# Antibody Variants Against an Antibiotic Biosynthesis Monooxygenase

Target, antibiotic biosynthesis monooxygenase (Pseudomonadota): MYAVTVLFDIRPEYESNFEARVVRQAAESLDLEPGCRVFDVCRDEDQRNRFFLYEIYDDDDAFRAHLESNHFQAFDDDIRAWVLKKKVWTYRRLRPLG

Starting antibody Fv, heavy chain (HC) and light chain (LC): VH: EVQLVESGGGLVQPGGSLRLSCAASGFDFDDYSDHWVRQAPGKGLEWVGLIESQIGRTIYDPKFQDRATISADNSKNTAYLQMNSLRAEDTAVYYCAREEDPYSEYWGQGTLVTVSS VL: DIQMTQSPSSLSASVGDRVTITCRASRDLLDALNWYQQKPGKAPKVLIYYADKLYEGVPSRFSGSGSGTDYTLTISSLQPEDFATYYCLQFVSRTETFGQGTKVEIK

A model of the two together, with the target as the first chain:
Amino acid sequence: MYAVTVLFDIRPEYESNFEARVVRQAAESLDLEPGCRVFDVCRDEDQRNRFFLYEIYDDDDAFRAHLESNHFQAFDDDIRAWVLKKKVWTYRRLRPLG
Amino acid sequence: EVQLVESGGGLVQPGGSLRLSCAASGFDFDDYSDHWVRQAPGKGLEWVGLIESQIGRTIYDPKFQDRATISADNSKNTAYLQMNSLRAEDTAVYYCAREEDPYSEYWGQGTLVTVSS
Amino acid sequence: DIQMTQSPSSLSASVGDRVTITCRASRDLLDALNWYQQKPGKAPKVLIYYADKLYEGVPSRFSGSGSGTDYTLTISSLQPEDFATYYCLQFVSRTETFGQGTKVEIK
């Protein structure tokens, strides 16, 4: 499995907009992408403008399909001006299996 | 100390191609976007596109989408711009710029490409 | 496509003058706009990010203001080293657009 983690720092005035929008993106990815297995959205309890995403895909081709999807590109356009910082890491998930 | 160095400029015939390199050194961060920006002599700045370092995603100005390709070789800390079907109006200084976050933006000094018969 | 129009295209001013440069967008930028300075033969340098935030190391005589479609760069007391061309850049969407530039010449 191919793991992707994303850290977002969001402009404070758009925190609620981003939460709603990224939760919708998570649902769209899980519903529309056969290769998307997990899309967890977390919000920092102390630094309220910080969000953490944990995503699992079948492989890197499934992740590429996610990046190329119309629904993700629409998400990326919608949030572009709200984002102060975005960090992305990719991993090979060793455990759990399957 | 951080540095970006563009190379690969020079004289090119109309209809030809350019392949530019942006070599990075001294950077600690592994998640950034490398941008290409060009400037024709006596003209303004023009954004060409970018590549995201971790995932290799590219985004282009639609004006260049059909003939520009941005790529990277992370093992060499180098980004590339390939442009095909060159015309005289593609004569410009080509800059690379690295964005780590809104507060960290670095520019190379540029490389000149001249398209002339 | 987002159109970015700077005014004026060029100006001449004396040392000590207050200089204002405007940037107008074809749609709301949500403050997703930077200002750049470029001296002849040099790469651009960022001055202002997110419309009004001063980049580290930039002199306090530079300031940014505005919102929506209209943004302004102000130099409160022009210095000889401020002879340059100034650009705005929008990043409200995934693609970015520079304004056409404003050349500041010292009289």

All structures and binding changes here were computed by a structure prediction model, not measured, so whether any design really binds is unknown. Residues are numbered sequentially along each chain.

## HC Ile55 to Asn

Once HC Ile55 in CDR-H2 was changed to Asn, the predicted interaction with the target was undermined, and the starting design remained the current lead. Ile55 had packed on target Phe63 and Leu67, and its backbone had hydrogen-bonded to Arg64. Asn55 kept only the packing on Leu67. A polar side chain probably suited this apolar patch less well.

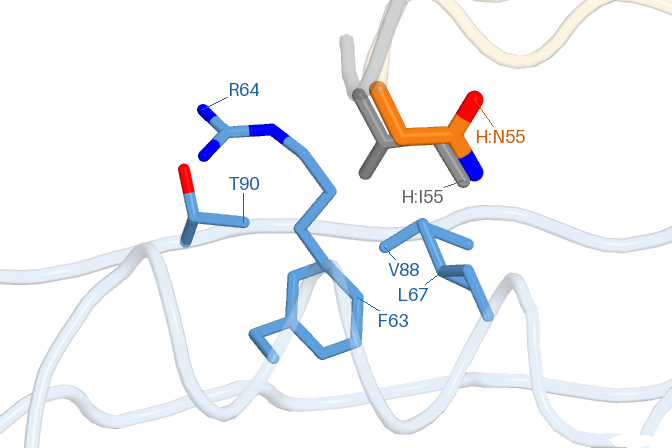
Close-up of HC Ile55 to Asn, with the old side chain in gray, the new one in orange and target residues, including Phe63, Arg64 and Leu67, in blue. Throughout, dashed lines are the polar contacts of just the one model drawn; some don't hold up in repeat predictions, and the text doesn't count them.

## LC Asp31 to Ile, LC Arg94 to Tyr and LC Glu96 to Lys

As for LC Asp31 to Ile, Arg94 to Tyr and Glu96 to Lys, the binder was predicted to end up binding far worse, so the current lead was kept. In the lead, Asp31 (CDR-L1) formed a salt bridge with target Arg11, while in CDR-L3 Arg94 paired with Asp77 and Glu96 with Arg80. The variant's placement was too uncertain to read new contacts. Lys96 would have brought positive charge towards Arg80, a plausible contributor, but the three effects could not be separated.

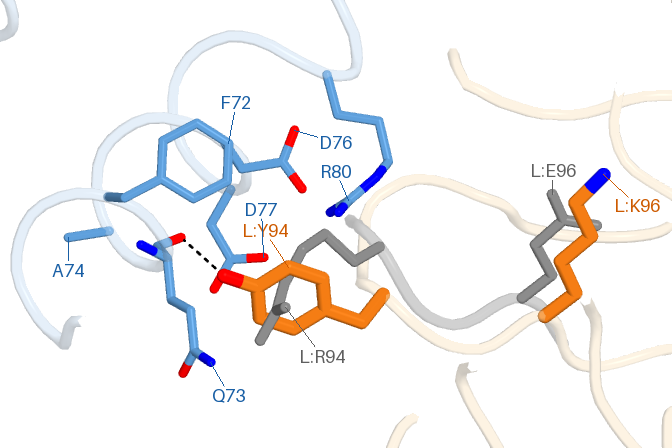
Close-up of LC Arg94 to Tyr and Glu96 to Lys, with target residues including Asp76, Asp77 and Arg80.

## HC Ile59 to Leu and LC Ala32 to Gln

Computed HC Ile59 to Leu with LC Ala32 to Gln vs. the current lead: strongly negative for predicted binding, and neither change was carried forward. HC Ile59 (CDR-H2) had made only marginal contact with target Asp76, whereas LC Ala32 (CDR-L1) had packed on Ala81. Gln is larger and more polar than Ala, which may have fitted poorly there. With no reliable pose for the variant, the contacts did not settle the cause.

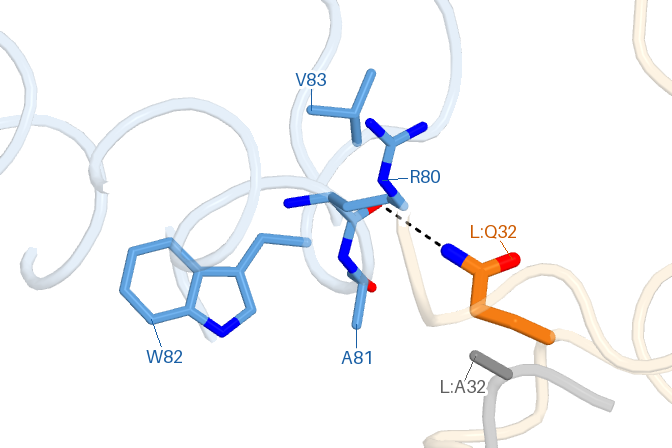
Close-up of LC Ala32 to Gln, with target residues Arg80, Ala81, Trp82 and Val83.

## HC Ile55 to Asp and HC Arg57 to Phe

Once HC Ile55 was changed to Asp and HC Arg57 to Phe, the predicted interaction was severely undermined, and the lead did not change. Both residues lie in CDR-H2. Ile55 had packed on target Phe63 and Leu67; Arg57 had formed a salt bridge with Asp76, although it also sat near the like-charged Lys86. The new contacts could not be modelled with confidence. Placing a charged Asp against the apolar pair was probably unfavorable, but the share of each change stayed unknown.

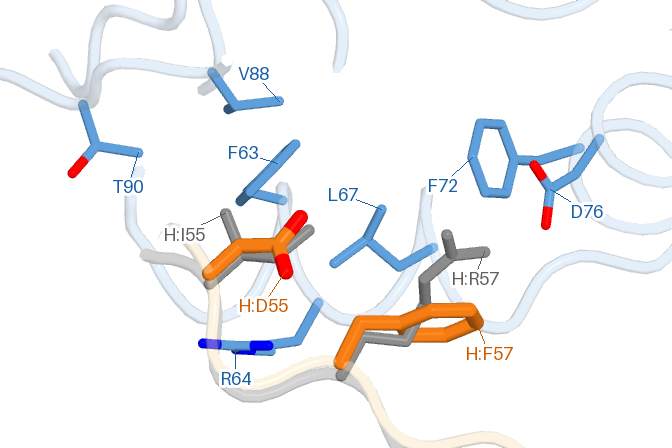
Close-up of HC Ile55 to Asp and Arg57 to Phe, with target residues including Phe63, Leu67 and Asp76.

## HC Pro102 to Glu

As for HC Pro102 to Glu, the binder was predicted to end up binding about as well as before, and the current lead was retained. Pro102 in CDR-H3 had packed on target Leu84. Glu102 gave up that packing for a marginal contact with Lys85, while HC Arg57 gained packing on Leu67. That gain may have offset the loss.

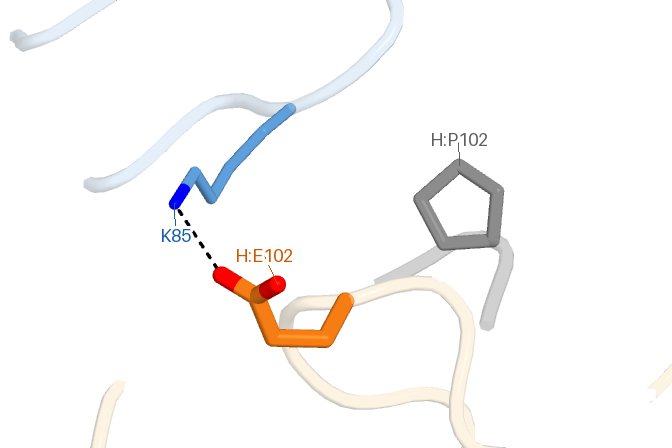
Close-up of HC Pro102 to Glu beside target Lys85, with the old binder laid onto the new pose.

## LC Arg94 to Asn

Computed LC Arg94 to Asn vs. the current lead: positive for predicted binding, and this variant became the new lead. Arg94 had packed on target Gln73, Asp76 and Asp77, with a salt bridge and a backbone hydrogen bond to Asp77. Asn94 kept the backbone bond, packed on Asp76 and hydrogen-bonded to it. A short, neutral polar side chain evidently sufficed in the model, though the contacts did not explain why losing the salt bridge came with a gain.

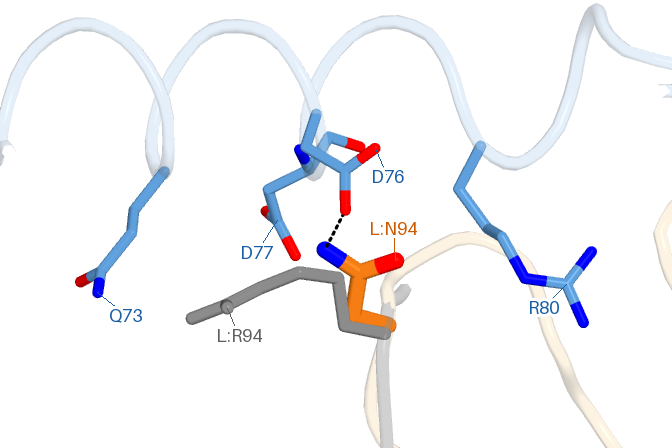
Close-up of LC Arg94 to Asn, with target residues Gln73, Asp76, Asp77 and Arg80.

## HC Asp31 to Phe, LC Tyr50 to Asp and LC Val92 to Trp

Once HC Asp31 was changed to Phe, LC Tyr50 to Asp and LC Val92 to Trp, the predicted interaction was severely undermined; the Asn94 design stayed in the lead. The side chain of HC Asp31 (CDR-H1) had hydrogen-bonded to the backbone of target Val88, and Tyr50 (CDR-L2) to that of Val83. Tyr50 had also packed on Arg11 and Leu84, while Val92 (CDR-L3) was peripheral. Phe31 could not replace the side-chain hydrogen bond, one likely cost among three inseparable changes in an uncertain pose.

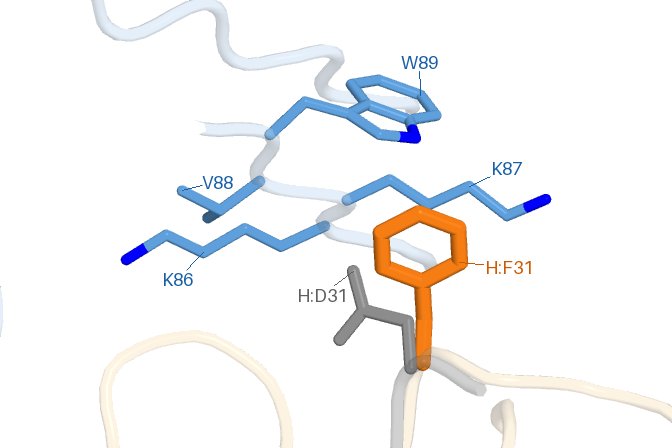
Close-up of HC Asp31 to Phe, laid onto the earlier design's pose, with target residues Lys86, Lys87, Val88 and Trp89.

## HC Asp31 to Glu and HC Arg57 to Ile

As for HC Asp31 to Glu with HC Arg57 to Ile, the binder was predicted to end up binding far worse, and the current lead was left unaltered. Asp31 had packed on target Lys87 and bonded to the backbone of Val88; Arg57 had formed a salt bridge with Asp76. Ile57 offered no polar group for that aspartate, a probable disadvantage. Glu31 kept the charge but was longer, and without a dependable pose its effect could not be isolated.

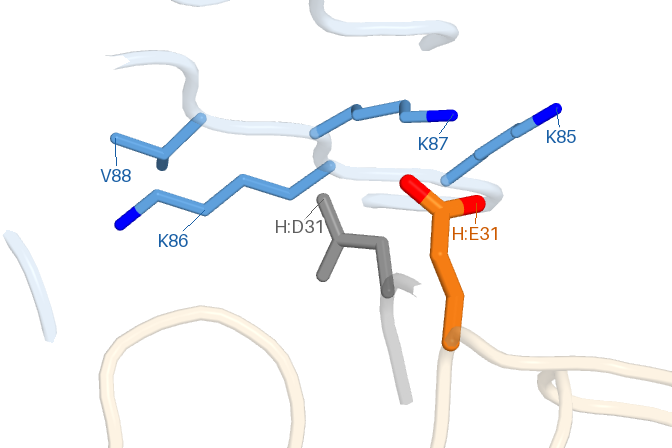
Close-up of HC Asp31 to Glu, with target residues Lys85, Lys86, Lys87 and Val88.

## HC Ile55 to Trp and LC Asn94 to Asp

Computed HC Ile55 to Trp with LC Asn94 to Asp vs. the current lead: strongly negative for predicted binding, so both original residues stayed. Ile55 had packed on target Phe63, Leu67 and Val88, and Asn94 had hydrogen-bonded to Asp76. Asp94 would have put negative charge beside Asp76 and Asp77, probably causing repulsion. Trp55 was much bulkier than Ile, but the joint variant had no firm pose from which to divide the blame.

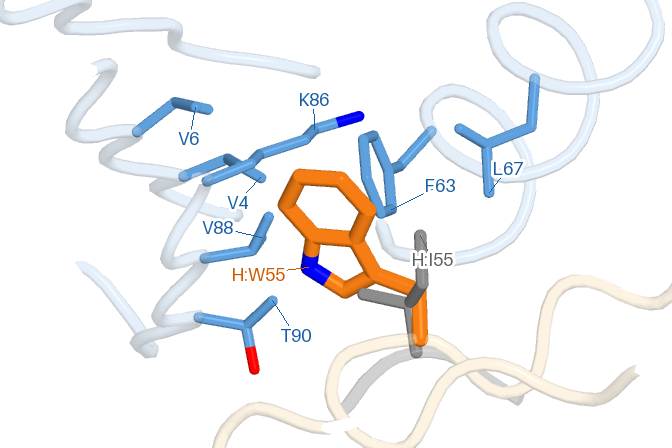
Close-up of HC Ile55 to Trp, laid onto the earlier design's pose, with target residues including Phe63, Leu67 and Val88.

## LC Phe91 to Arg

Once LC Phe91 in CDR-L3 was changed to Arg, the predicted interaction was undermined, and the lead was not replaced. Phe91 had packed on target Arg80; Arg91 instead placed like charge close to it. Repulsion probably outweighed the new packing of LC Val92 on Ala81.

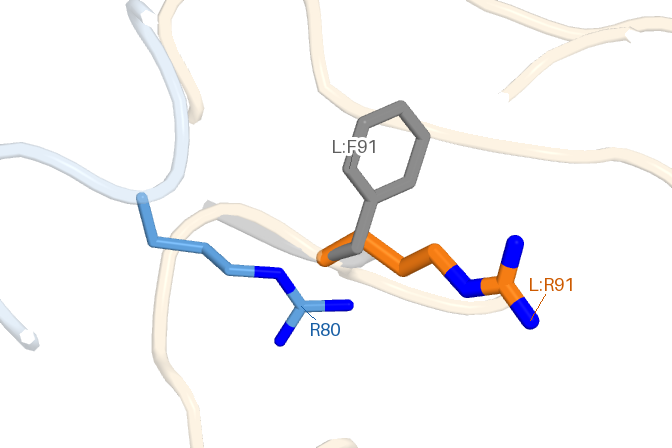
Close-up of LC Phe91 to Arg, with target residue Arg80.

## LC Glu96 to Phe

As for LC Glu96 to Phe, the binder was predicted to end up binding worse, and Glu96 was kept in the lead. Its salt bridge with target Arg80 gave way to a marginal contact from Phe96. LC Phe91 also lost its packing on Arg80, and LC Asn94 its packing on Asp76. The backbone of HC Asp31 gained a hydrogen bond to Lys87. Loss of the charge pairing was the likeliest cost.

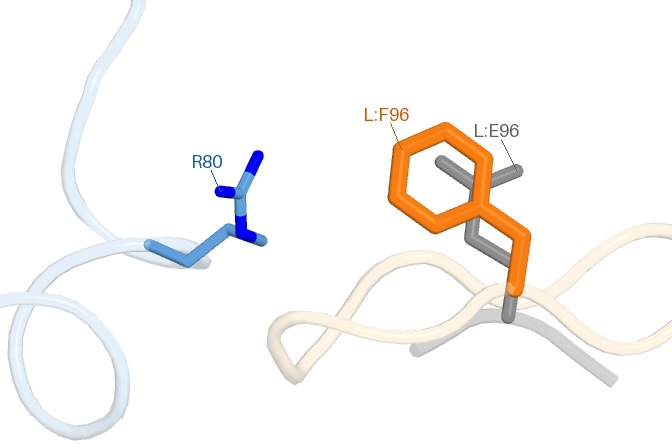
Close-up of LC Glu96 to Phe, with target residue Arg80.

## HC Asp31 to Asn and LC Leu30 to Ile

Computed HC Asp31 to Asn with LC Leu30 to Ile vs. the current lead: positive for predicted binding, and both changes were carried forward in a new lead. Asn31 kept the packing on target Lys87 and the side-chain hydrogen bond to the backbone of Val88. Ile30 (CDR-L1) retained its backbone bond to Arg11 and its packing on Ala81, and added packing on Tyr14. Elsewhere, HC Asp30 gained a hydrogen bond to Trp89, and HC Glu52 a salt bridge with Lys86. The added apolar contact may have helped, but the two changes were not tested apart.

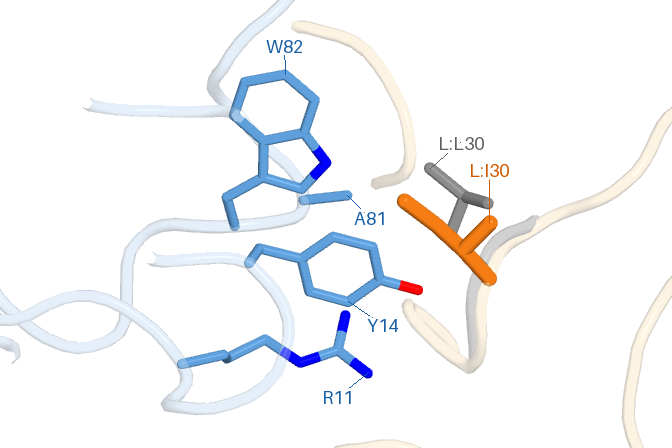
Close-up of LC Leu30 to Ile, with target residues Arg11, Tyr14, Ala81 and Trp82.

## HC Arg57 to Tyr, HC Asp101 to Val and LC Ser93 to Arg

Once HC Arg57 was changed to Tyr, HC Asp101 to Val and LC Ser93 to Arg, the predicted interaction was strengthened, and the triple variant became the lead. Tyr57 exchanged a salt bridge with target Asp76 for a hydrogen bond, kept packing on Phe72 and added Leu67. Arg93 (CDR-L3) gained a salt bridge with Asp77, while position 101 (CDR-H3) remained marginal. HC Glu52 now paired with Arg80, as LC Glu96 ceased to, and LC Val92 packed on Ala81. Packing by HC Gln54 on Val88 and LC Phe91 on Arg80 was lost. Tyr57's mix of aromatic and polar character probably suited its site, but the gain belonged to the set.

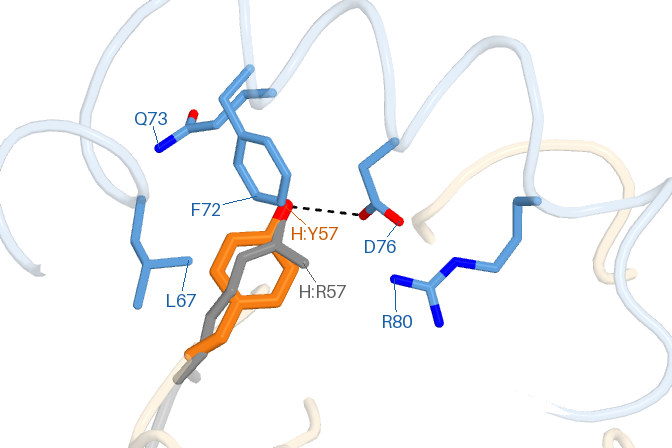
Close-up of HC Arg57 to Tyr, with target residues including Leu67, Phe72 and Asp76.

## HC Tyr57 to Phe and LC Tyr50 to Ala

As for HC Tyr57 to Phe with LC Tyr50 to Ala, the binder was predicted to end up binding far worse, and both tyrosines remained in the lead. Tyr57 had hydrogen-bonded to target Asp76, and Tyr50 to the backbone of Val83 while packing on Arg11 and Leu84. Neither replacement had a side chain able to hydrogen-bond, a likely shared weakness. The uncertain pose left their separate costs unresolved.

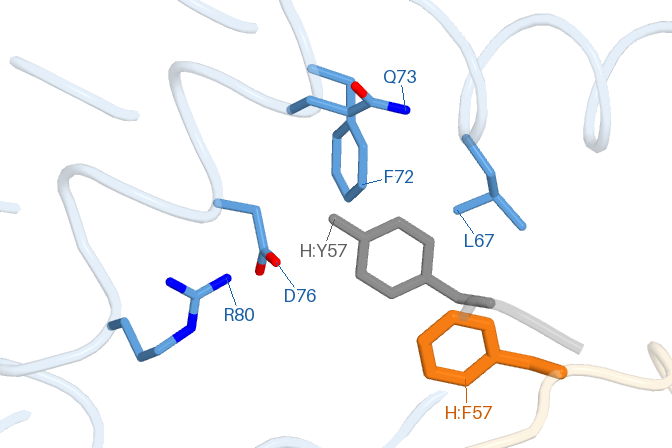
Close-up of HC Tyr57 to Phe, with target residues including Leu67, Phe72 and Asp76.

## LC Ile30 to Ala, LC Ala32 to Leu and LC Tyr50 to Gln

Computed LC Ile30 to Ala, Ala32 to Leu and Tyr50 to Gln vs. the current lead: strongly negative for predicted binding, and none was adopted. Ala30 kept the backbone bond to target Arg11 but lost packing on Tyr14 and Ala81. Leu32 still packed on Ala81, whereas Gln50 held no steady contact. HC Pro102 also lost Leu84, and LC Val92 lost Ala81, against a gain of HC Ile59 packing on Gln73. Reduced apolar packing was the probable common problem.

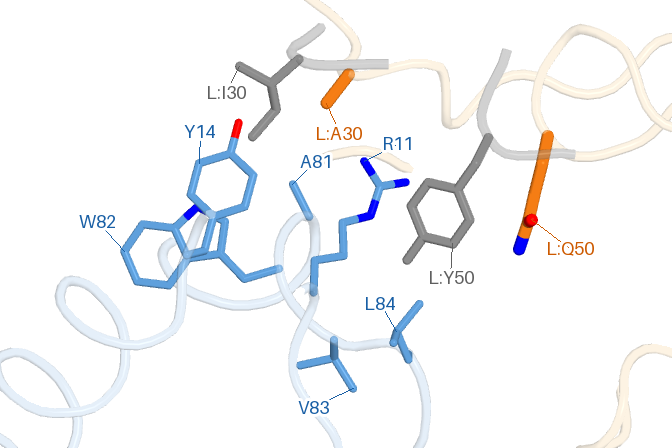
Close-up of LC Ile30 to Ala and Tyr50 to Gln, with target residues including Arg11, Tyr14, Ala81 and Leu84.

## HC Glu52 to Tyr, LC Phe91 to Thr and LC Arg93 to Ser

Once HC Glu52 was changed to Tyr, LC Phe91 to Thr and LC Arg93 to Ser, the predicted interaction was severely undermined, and the lead stood. Glu52 (CDR-H2) had bridged target Arg80 and Lys86 despite lying near Asp76; Tyr52 found no steady partner. Position 91 was marginal before and after. Ser93 replaced the salt bridge to Asp77 with a hydrogen bond and added a backbone bond to Arg80. LC Asn94 regained a hydrogen bond to Asp76 and LC Glu96 its salt bridge with Arg80, but HC Pro102 and LC Tyr50 lost packing on Leu84. Lost charge pairing probably mattered, without showing which change dominated.

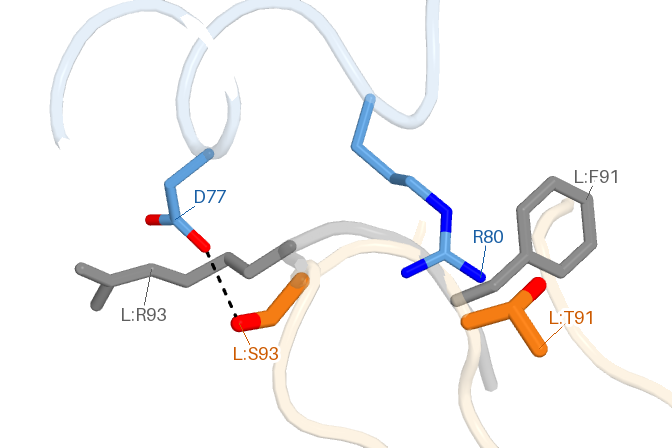
Close-up of LC Arg93 to Ser and Phe91 to Thr, with target residues Asp77 and Arg80.

## LC Arg93 to Tyr

As for LC Arg93 to Tyr, the binder was predicted to end up binding far worse, and Arg93 stayed in the lead. Arg93 had packed on target Asp77 and formed a salt bridge with it. Neutral Tyr could not restore that charge pairing, a likely reason for the decline, although the variant's own contacts could not be placed reliably.

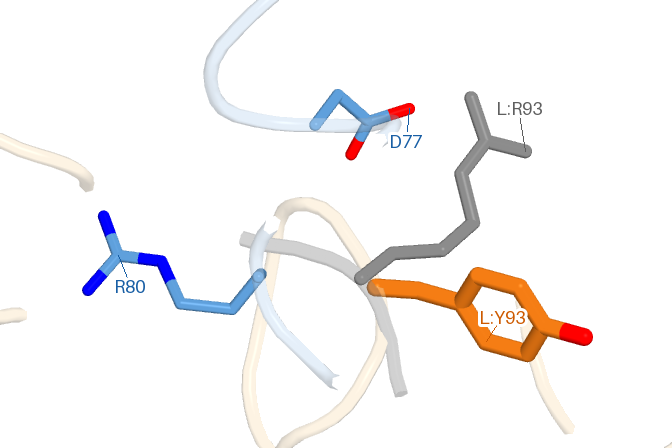
Close-up of LC Arg93 to Tyr, laid onto the earlier design's pose, with target residues Asp77 and Arg80.

## HC Gln54 to Ile, HC Tyr103 to Pro and LC Arg93 to Ser

Computed HC Gln54 to Ile, HC Tyr103 to Pro and LC Arg93 to Ser vs. the current lead: strongly negative for predicted binding, with no change to the lead. Gln54 had made slight contact with target Val88 and Trp89, and Tyr103 (CDR-H3) no steady contact. Arg93 had supplied the salt bridge to Asp77, which neutral Ser could not, so its loss may have contributed. The unreliable pose offered no means of weighing the three.

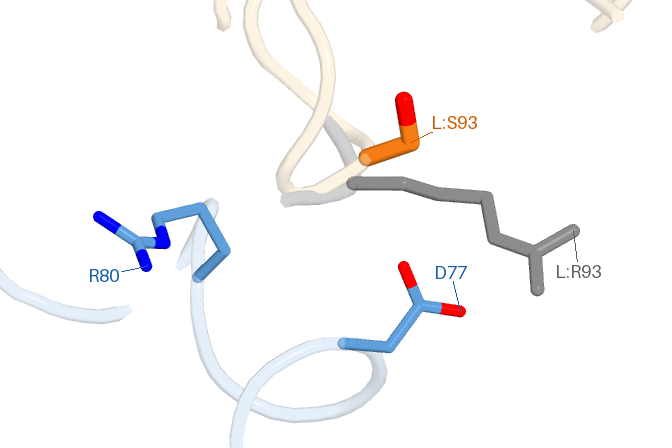
Close-up of LC Arg93 to Ser, laid onto the earlier design's pose, with target residues Asp77 and Arg80.

## Overall best design

The best design was the variant that introduced HC Tyr57, HC Val101 and LC Arg93, on top of HC Asn31, LC Ile30 and LC Asn94. It was predicted to bind far better than the starting design.

Final antibody Fv, HC and LC: VH: EVQLVESGGGLVQPGGSLRLSCAASGFDFDNYSDHWVRQAPGKGLEWVGLIESQIGYTIYDPKFQDRATISADNSKNTAYLQMNSLRAEDTAVYYCAREEVPYSEYWGQGTLVTVSS VL: DIQMTQSPSSLSASVGDRVTITCRASRDLIDALNWYQQKPGKAPKVLIYYADKLYEGVPSRFSGSGSGTDYTLTISSLQPEDFATYYCLQFVRNTETFGQGTKVEIK

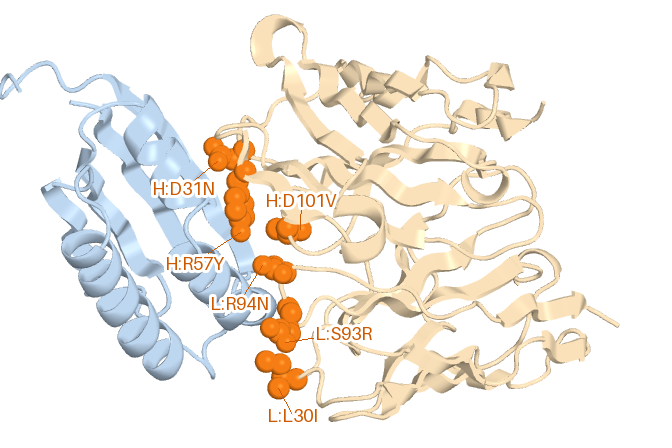
The whole final complex, with the target in pale blue, the binder in pale orange and the side chains that differ from the start shown as orange spheres.

## What this target favors in a binder

The predictions favored an apolar, mid-sized side chain at HC55, against target Phe63, Leu67 and Val88. Asn alone was worse there, and Asp and Trp failed in combinations. At HC57, they favored a side chain that both packs on Leu67 and Phe72 and offers a polar group to Asp76: Tyr featured in a gain, while Phe and Ile appeared only in losing sets. At HC31, Asp and Asn could both bond to the backbone of Val88; Phe and Glu fared badly in company. An acidic HC52 appeared useful near Arg80 and Lys86, though its replacement was never tested alone.

On the light chain, Tyr50 looked valuable for packing on Arg11 and Leu84 and bonding to the backbone of Val83, since Asp, Ala and Gln all occurred in much weaker variants. Ile30 and a small Ala32 suited the surface around Tyr14 and Ala81, again with doubt from combined changes. Near Asp77, Arg93 was favored in the final setting; Tyr alone was much worse. Asn94 improved on Arg by itself, so added positive charge was not helpful at every position near the aspartates.

The predictions advised against positive charge at LC91 and LC96, facing Arg80, and against negative charge at LC94, beside Asp76 and Asp77, though only the LC91 case was isolated. Glu96 was better than Phe in an earlier lead, even though its salt bridge was absent from the final pose. HC102 appeared tolerant, with Pro and Glu predicted to perform about equally.